How does a small protein grip a surface where oily and aromatic side chains lie among charged ones? It has to cover the nonpolar groups without leaving polar groups cut off from both water and a partner. That is the problem posed by this site on 40S ribosomal protein S27A from Pentapetalae.

The target sequence, possibly a single domain: MHKYDEALQEGMCCVVNGIFVKTSSGKTIALEVKCSDTIGNVKAMIQNKEGISPDEQVVIFNKMVPEDIDTLTYFYIKNESTLTLITKSKGDANICPDL

The starting design, an 82-residue minibinder: SEREVIERVVEMLENAKKGNIEEAEREWEKLMDAVKKLSIEELEELIERLLKIRGSSEKFFEIMMMSLAVISYNIRRKERAQ

In silico complex, binder last:
Amino acid sequence: MHKYDEALQEGMCCVVNGIFVKTSSGKTIALEVKCSDTIGNVKAMIQNKEGISPDEQVVIFNKMVPEDIDTLTYFYIKNESTLTLITKSKGDANICPDL
Amino acid sequence: SEREVIERVVEMLENAKKGNIEEAEREWEKLMDAVKKLSIEELEELIERLLKIRGSSEKFFEIMMMSLAVISYNIRRKERAQ
């Protein structure tokens, strides 16, 4: 996988200023981001705006569930992309389906 | 199969080029399902084949990078399942 990751990084355009997060309540949150931000950074931004703990957040893009350490560019999350936020039920670890 | 995935990537590129975006989105879902069935070795070979496809439009770049990302994601998940 190492070689493929390098090729993906070299071929991507930098996401420049903003993305949207659609919550389970139907609210859409605008986030100011940069291409080096990670999913973990996004979860922290959501926490600042909505008060939802990052460990309760499941971020979904294009039917994939990126890990907190993944950068936005790795999944080709670009300017004005919309991510989906699902809040975990308390008491279960990660119930991330293989969708 | 690897051939099926390549064919769907090509179809997505052609549909997007013609402005048939809804049809490209339907092909994307079929591609994701096909990728899940492939072995790590097949997925690695598939990446090499996809990198040989040439294009210059923004839509070509978007479709290619998203396809490579999905394949890489599935390789990573399969490696962890071991």

Every structure and binding effect described here is computed, not measured. Each step makes one substitution in the parent, meaning the best design so far.

## Step 1: S72N

Ser72, on binder helix 4, has no assignable contacts because the starting design cannot be placed reliably on the target. Is the binder improved by S72N?

Result: It appears so; predicted binding rises, and this becomes the parent. Asn72 rests against target Tyr4 and hydrogen-bonds to target Tyr74. Its amide probably reaches a partner that serine cannot.

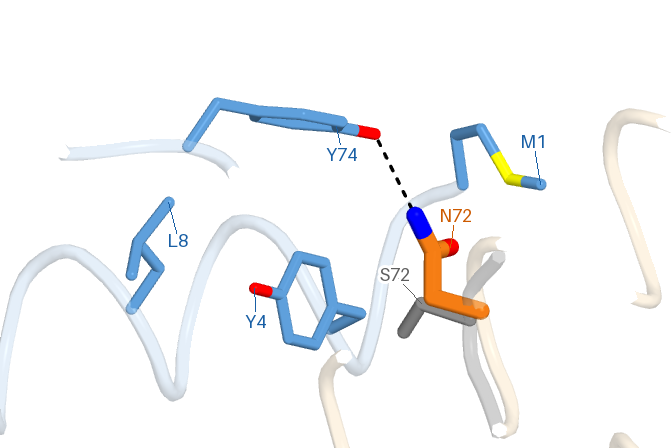
S72N, with the old side chain gray, the new one orange, and target Met1, Tyr4, Leu8 and Tyr74 blue. Here and below, any dashes link polar atoms that lie close in one sampled model; the description keeps to bonds found in a majority of the models.

## Step 2: M66F

Binder Met66, on helix 4, nestles against target Phe61, Asn62 and Tyr76. Is binding impaired by M66F?

Result: Yes, severely in the prediction, and the parent stays. No dependable complex emerges, perhaps because a rigid ring cannot fit where methionine bends.

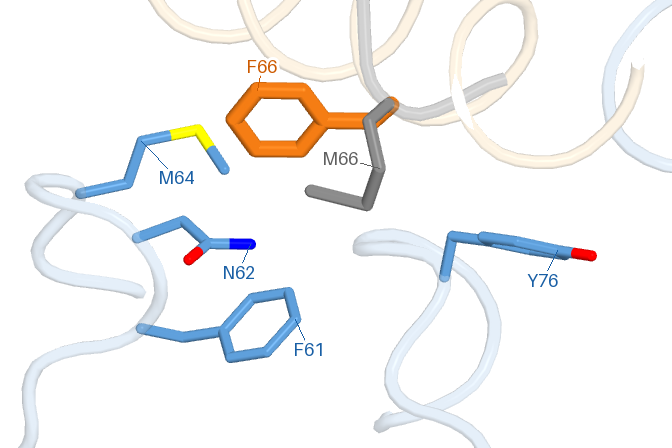
M66F beside target Phe61, Asn62, Met64 and Tyr76.

## Step 3: Y73V

Binder Tyr73, on helix 4, contacts target Met64 and Phe75 and hydrogen-bonds to the backbone of target Val65. Is Y73V affinity-enhancing, affinity-reducing or affinity-neutral?

Result: Strongly affinity-reducing, as modelled, and discarded. The binder's placement becomes uncertain, plausibly because valine offers neither tyrosine's reach nor its hydroxyl.

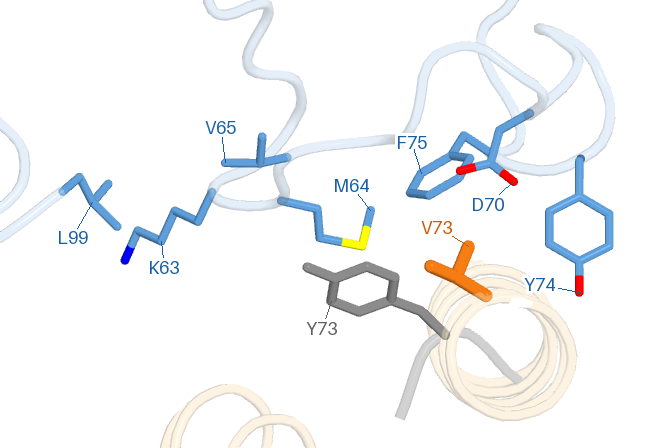
Y73V beside target Met64, Val65 and Phe75.

## Step 4: Y73D

Aspartate now replaces the same binder ring that lies against target Met64 and Phe75. Does the Y73D variant hold on as well as the parent?

Result: No, it is predicted to hold less well and is dropped. It has no reliable placement; a short carboxylate probably suits these nonpolar neighbours poorly.

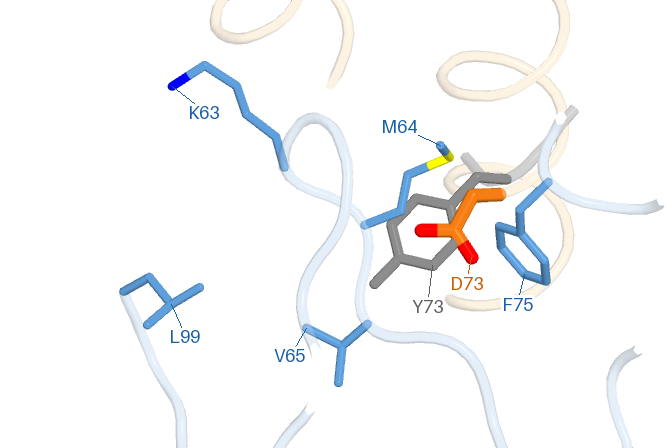
Y73D near target Lys63, Met64, Val65 and Phe75.

## Step 5: M66W

Tryptophan replaces binder Met66, which touches target Phe61, Asn62 and Tyr76. Does binding rise after M66W?

Result: No, computed binding falls steeply, so methionine stays. The complex is again ill-defined, suggesting that this spot needs a slender, flexible chain.

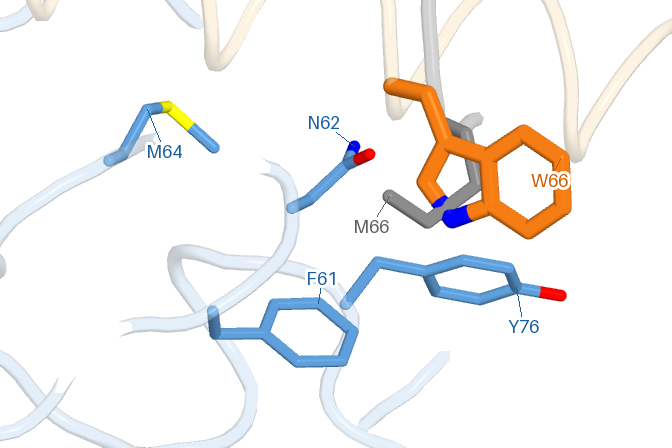
M66W among target Phe61, Asn62, Met64 and Tyr76.

## Step 6: N72F

Binder Asn72 touches target Tyr4 and hydrogen-bonds to target Tyr74. So, N72F: good idea or bad idea for binding?

Result: Bad idea; predicted binding drops, and asparagine stays. No trustworthy arrangement remains, possibly because phenylalanine adds bulk and cannot make the hydrogen bond.

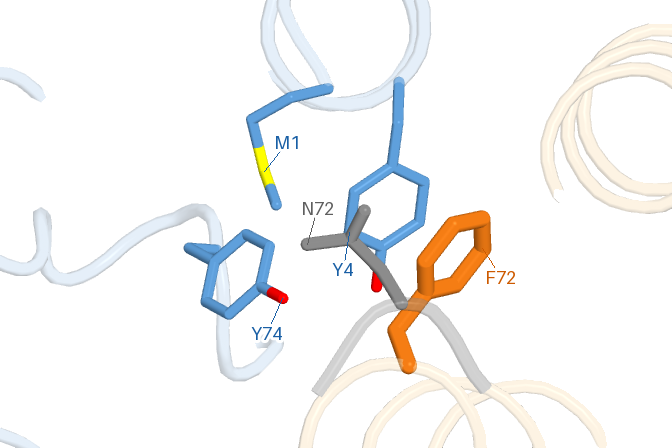
N72F beside target Met1, Tyr4 and Tyr74.

## Step 7: E79I

Binder Glu79, late in helix 4, only grazes target Met1. Is the binder improved by E79I?

Result: It appears not; predicted binding hardly changes, and the parent stands. Ile79 also grazes that methionine, while binder Tyr73 gains packing against target Val65. Position 79 seems too peripheral for a nonpolar chain to help.

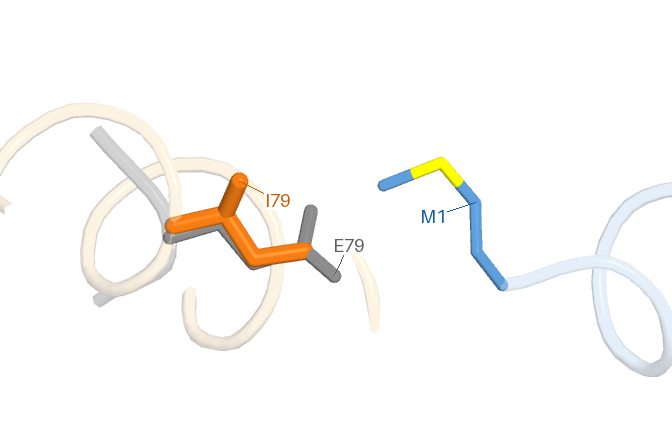
E79I near target Met1.

## Step 8: I47L

Binder Ile47, on helix 3, brushes target Lys3 and Tyr4. Is binding impaired by I47L?

Result: No, modelled binding is preserved, though the substitution is not adopted. Leu47 brushes the same pair plus target His2, while binder Ala69 and Tyr73 gain packing against target Met64 and Val65, respectively. Exchanging isomers at such a loose contact probably matters little.

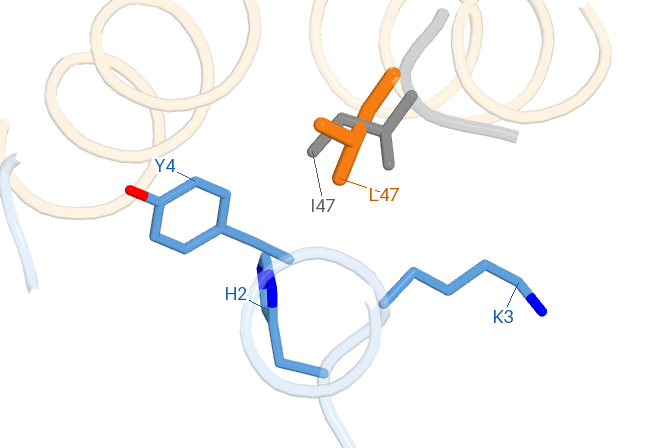
I47L near target His2, Lys3 and Tyr4.

## Step 9: E79K

Lysine reverses the charge of binder Glu79, which skims target Met1. Would you call E79K affinity-enhancing, affinity-reducing or affinity-neutral?

Result: Affinity-reducing in the prediction, so it is dropped. Lys79 finds no lasting partner. Binder Tyr73 gains packing against target Val65, but binder Met66 loses target Phe61 and binder Ala69 loses target Tyr4. These distant losses may matter, though their cause is unclear.

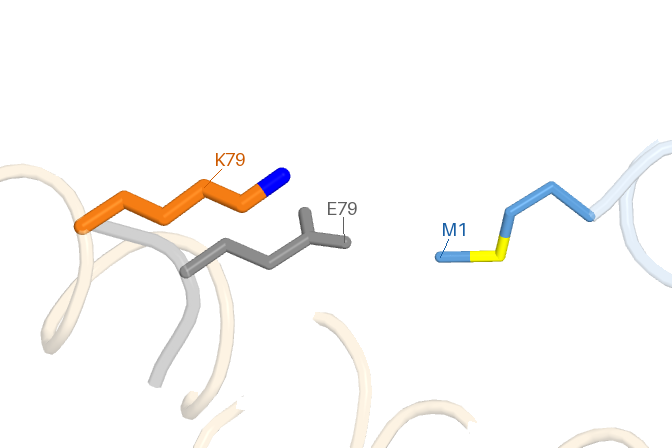
E79K near target Met1.

## Step 10: Y73R

Binder Tyr73 lies along target Met64 and Phe75 and bonds to the target backbone. Does the Y73R variant hold on as well?

Result: No, its computed hold is far weaker, and tyrosine stays. No convincing complex forms. Arginine has length, but its charge is probably costly to bury here.

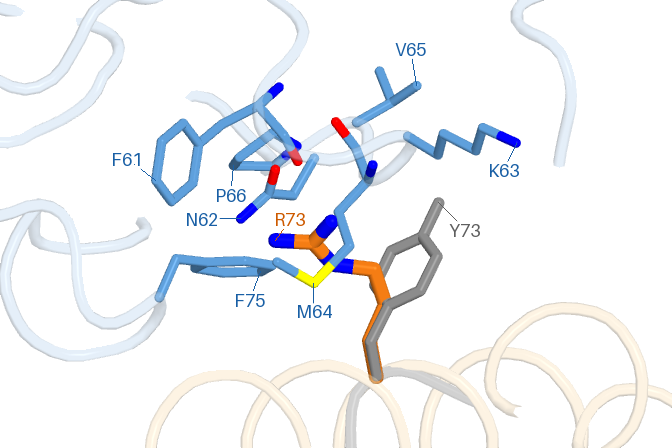
Y73R laid onto the parent's pose, with target Met64, Val65 and Phe75.

## Step 11: E79R

Arginine replaces binder Glu79 at its glancing contact with target Met1. Does binding rise after E79R?

Result: No, predicted binding stays about flat, and the parent remains. Arg79 keeps the glancing contact; binder Glu29 and Asp33 gain packing against target Lys63, and binder Ala69 against target Met64. Positive charge alone therefore seems not to explain the lysine result.

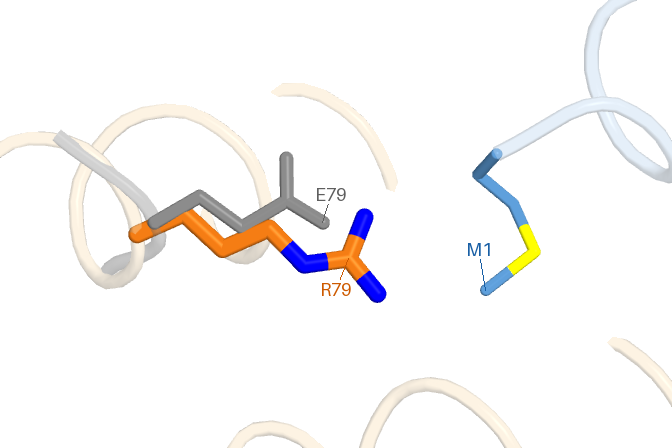
E79R near target Met1.

## Step 12: E62D

Binder Glu62, on helix 4, forms a salt bridge with target Lys78. Is E62D a good idea or a bad one?

Result: Good idea; predicted affinity rises, making this the parent. Asp62 keeps the bridge and adds a hydrogen bond to target Tyr76, although binder Leu51 loses contact with target Lys3. The shorter chain may position its carboxylate to serve both partners.

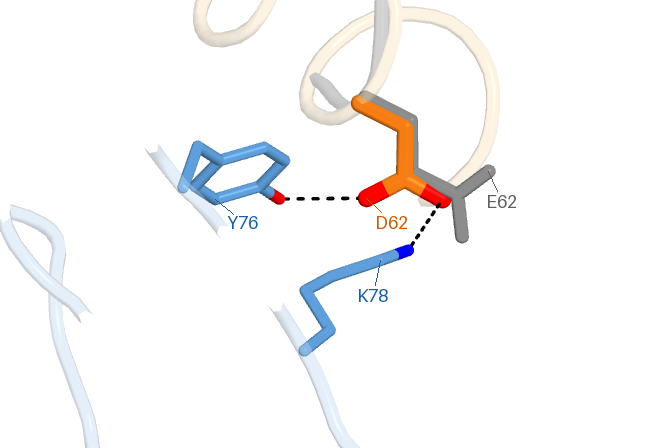
E62D beside target Tyr76 and Lys78.

## Step 13: Y73Q

Binder Tyr73 engages target Met64, Phe75 and the Val65 backbone. Is the binder improved by Y73Q?

Result: It appears not; modelled binding worsens greatly, and the parent stays. Yet Gln73 keeps all those interactions, and binder Leu51, Ala69 and Arg76 gain contacts with target Lys3, Met64 and Tyr74, respectively. The contacts do not explain the loss; the broad, rigid ring may itself matter.

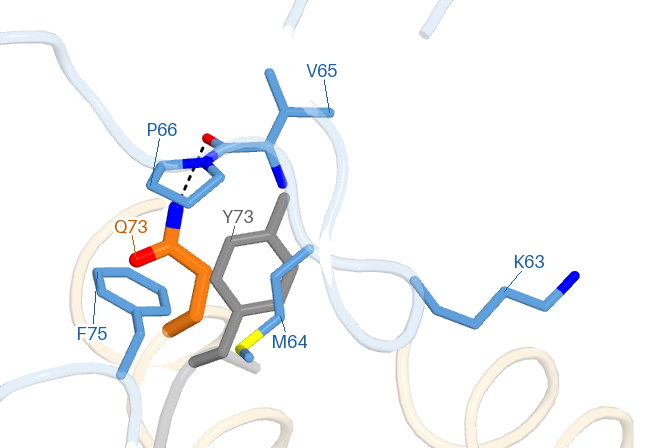
Y73Q beside target Met64, Val65 and Phe75.

## Step 14: L68D

Binder Leu68, on helix 4, leans on target Tyr4. Is binding impaired by L68D?

Result: Yes, predicted binding is badly impaired, so leucine stays. The binder has no clear placement, probably because a charge replaces nonpolar cover for the ring.

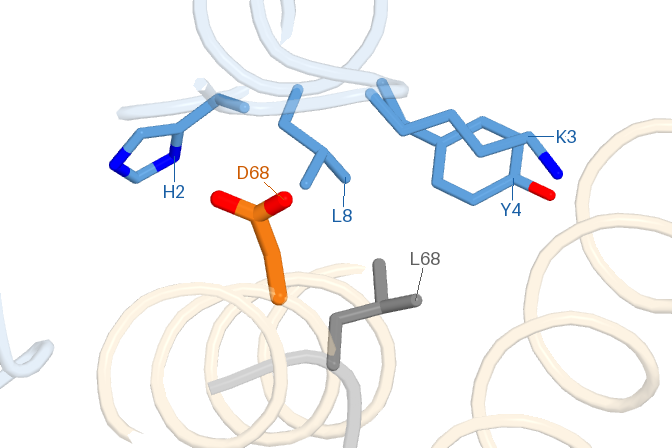
L68D near target His2, Lys3, Tyr4 and Leu8.

## Step 15: L68M

Methionine now replaces binder Leu68 against target Tyr4. Is L68M affinity-enhancing, affinity-reducing or affinity-neutral?

Result: Affinity-neutral, as computed, and not carried forward. Met68 keeps the contact, and binder Lys36 gains a hydrogen bond to the backbone of target Leu99. Nonpolar character seems more important here than exact shape.

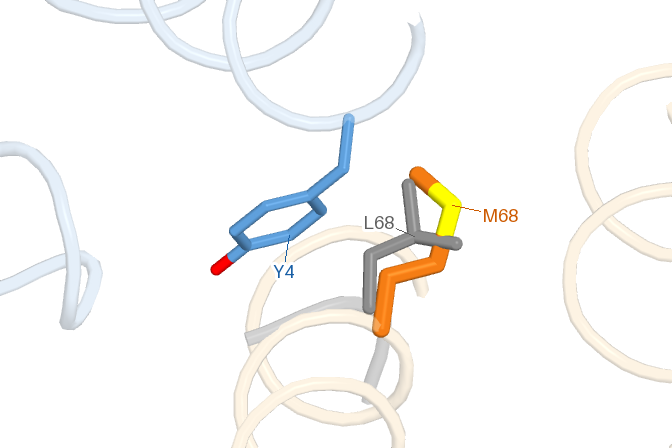
L68M beside target Tyr4.

## Step 16: D62G

Binder Asp62 hydrogen-bonds to target Tyr76 and pairs with target Lys78. Does the D62G variant hold on as well?

Result: No, it is expected to hold less well, and aspartate stays. Gly62 merely brushes target Tyr76, so losing both polar interactions is the likely cause.

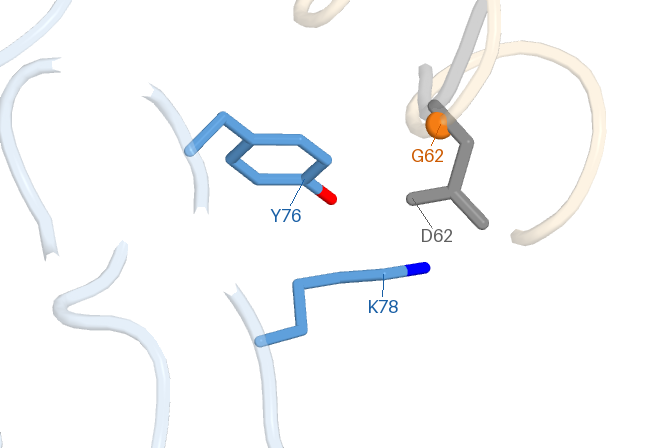
D62G beside target Tyr76 and Lys78.

## Step 17: A69V

Binder Ala69, on helix 4, sits against target Tyr4. Does binding rise after A69V?

Result: Yes, predicted binding rises, and this becomes the parent. Val69 reaches target Tyr4, Met64 and Phe75, though binder Trp28 loses contact with target Asn62. The branched chain probably fills nonpolar space that alanine leaves empty.

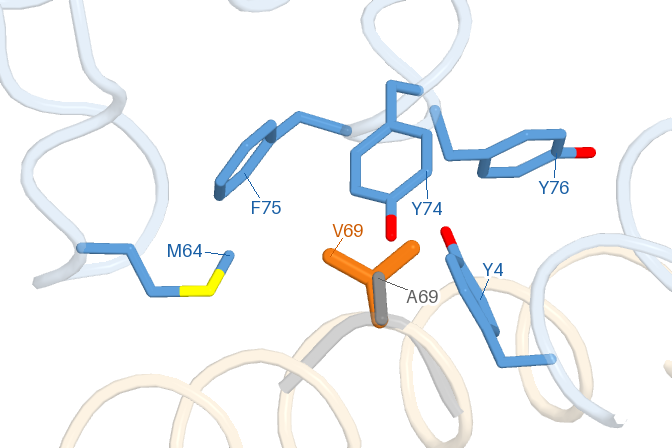
A69V among target Tyr4, Met64 and Phe75.

## Step 18: N72T

Binder Asn72 meets target Tyr4 and hydrogen-bonds to target Tyr74. What about N72T: good idea or bad?

Result: Bad idea; computed binding drops sharply, and the parent stands. Thr72 scarcely reaches either tyrosine, and the binder shifts. Its Ile47, Leu51 and Arg76 gain contacts, but its Glu29 loses a salt bridge to target Lys63, and its Phe61 leaves target Gly11 and Tyr76. Threonine, like serine, may be too short for the hydrogen bond.

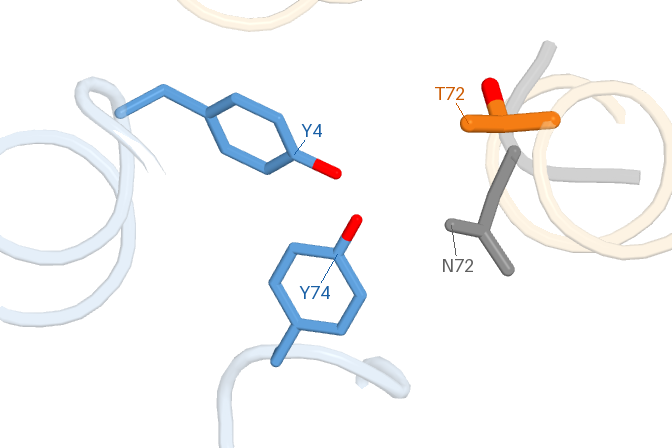
N72T with the parent laid onto the new pose, beside target Tyr4 and Tyr74.

## Step 19: V70R

Binder Val70, on helix 4, presses against target Met64. Is the binder improved by V70R?

Result: It appears not; predicted binding is far worse, and valine stays. No reliable complex remains, plausibly because a long, charged chain crowds a nonpolar contact.

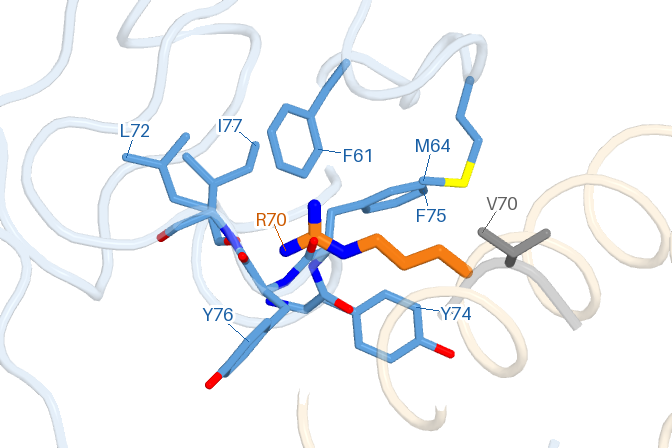
V70R laid onto the parent's pose, with target Phe61, Met64 and Phe75.

## What this target wants

The best design carries S72N, E62D and A69V: SEREVIERVVEMLENAKKGNIEEAEREWEKLMDAVKKLSIEELEELIERLLKIRGSSEKFFDIMMMSLVVINYNIRRKERAQ

It is predicted to bind far better than the start, with a confidently modelled interface.

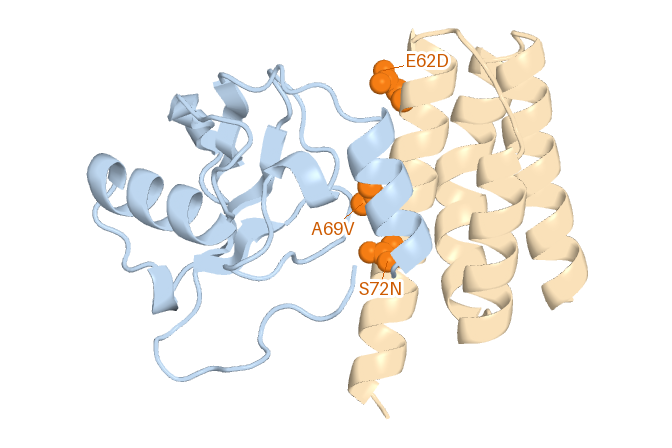
The final complex, with the target pale blue, the binder pale orange, and the S72N, E62D and A69V side chains as orange spheres.

The predictions favor an interface carried by binder helix 4, with a nonpolar centre. They prefer flexible Met66 against target Phe61 and Tyr76, leucine or methionine at 68 against target Tyr4, and valines at 69 and 70 against target Met64. Binder Tyr73 outperforms every replacement tried, supplying both a ring and a hydrogen bond to the target backbone.

They also favor polar groups of suitable length: binder Asn72 for target Tyr74, and binder Asp62 for target Tyr76 and Lys78. Binder Leu51, Phe61 and Met65 add packing, and binder Glu29, Asp33, Arg76, Arg77 and Arg80 form salt bridges, though none of these is tested by substitution.

The substitutions tried at peripheral binder positions 47 and 79 bring no predicted gain. The predictions argue against aromatic rings at 66, charge at 68, 70 or 73, phenylalanine or threonine at 72, glycine at 62 and lysine at 79.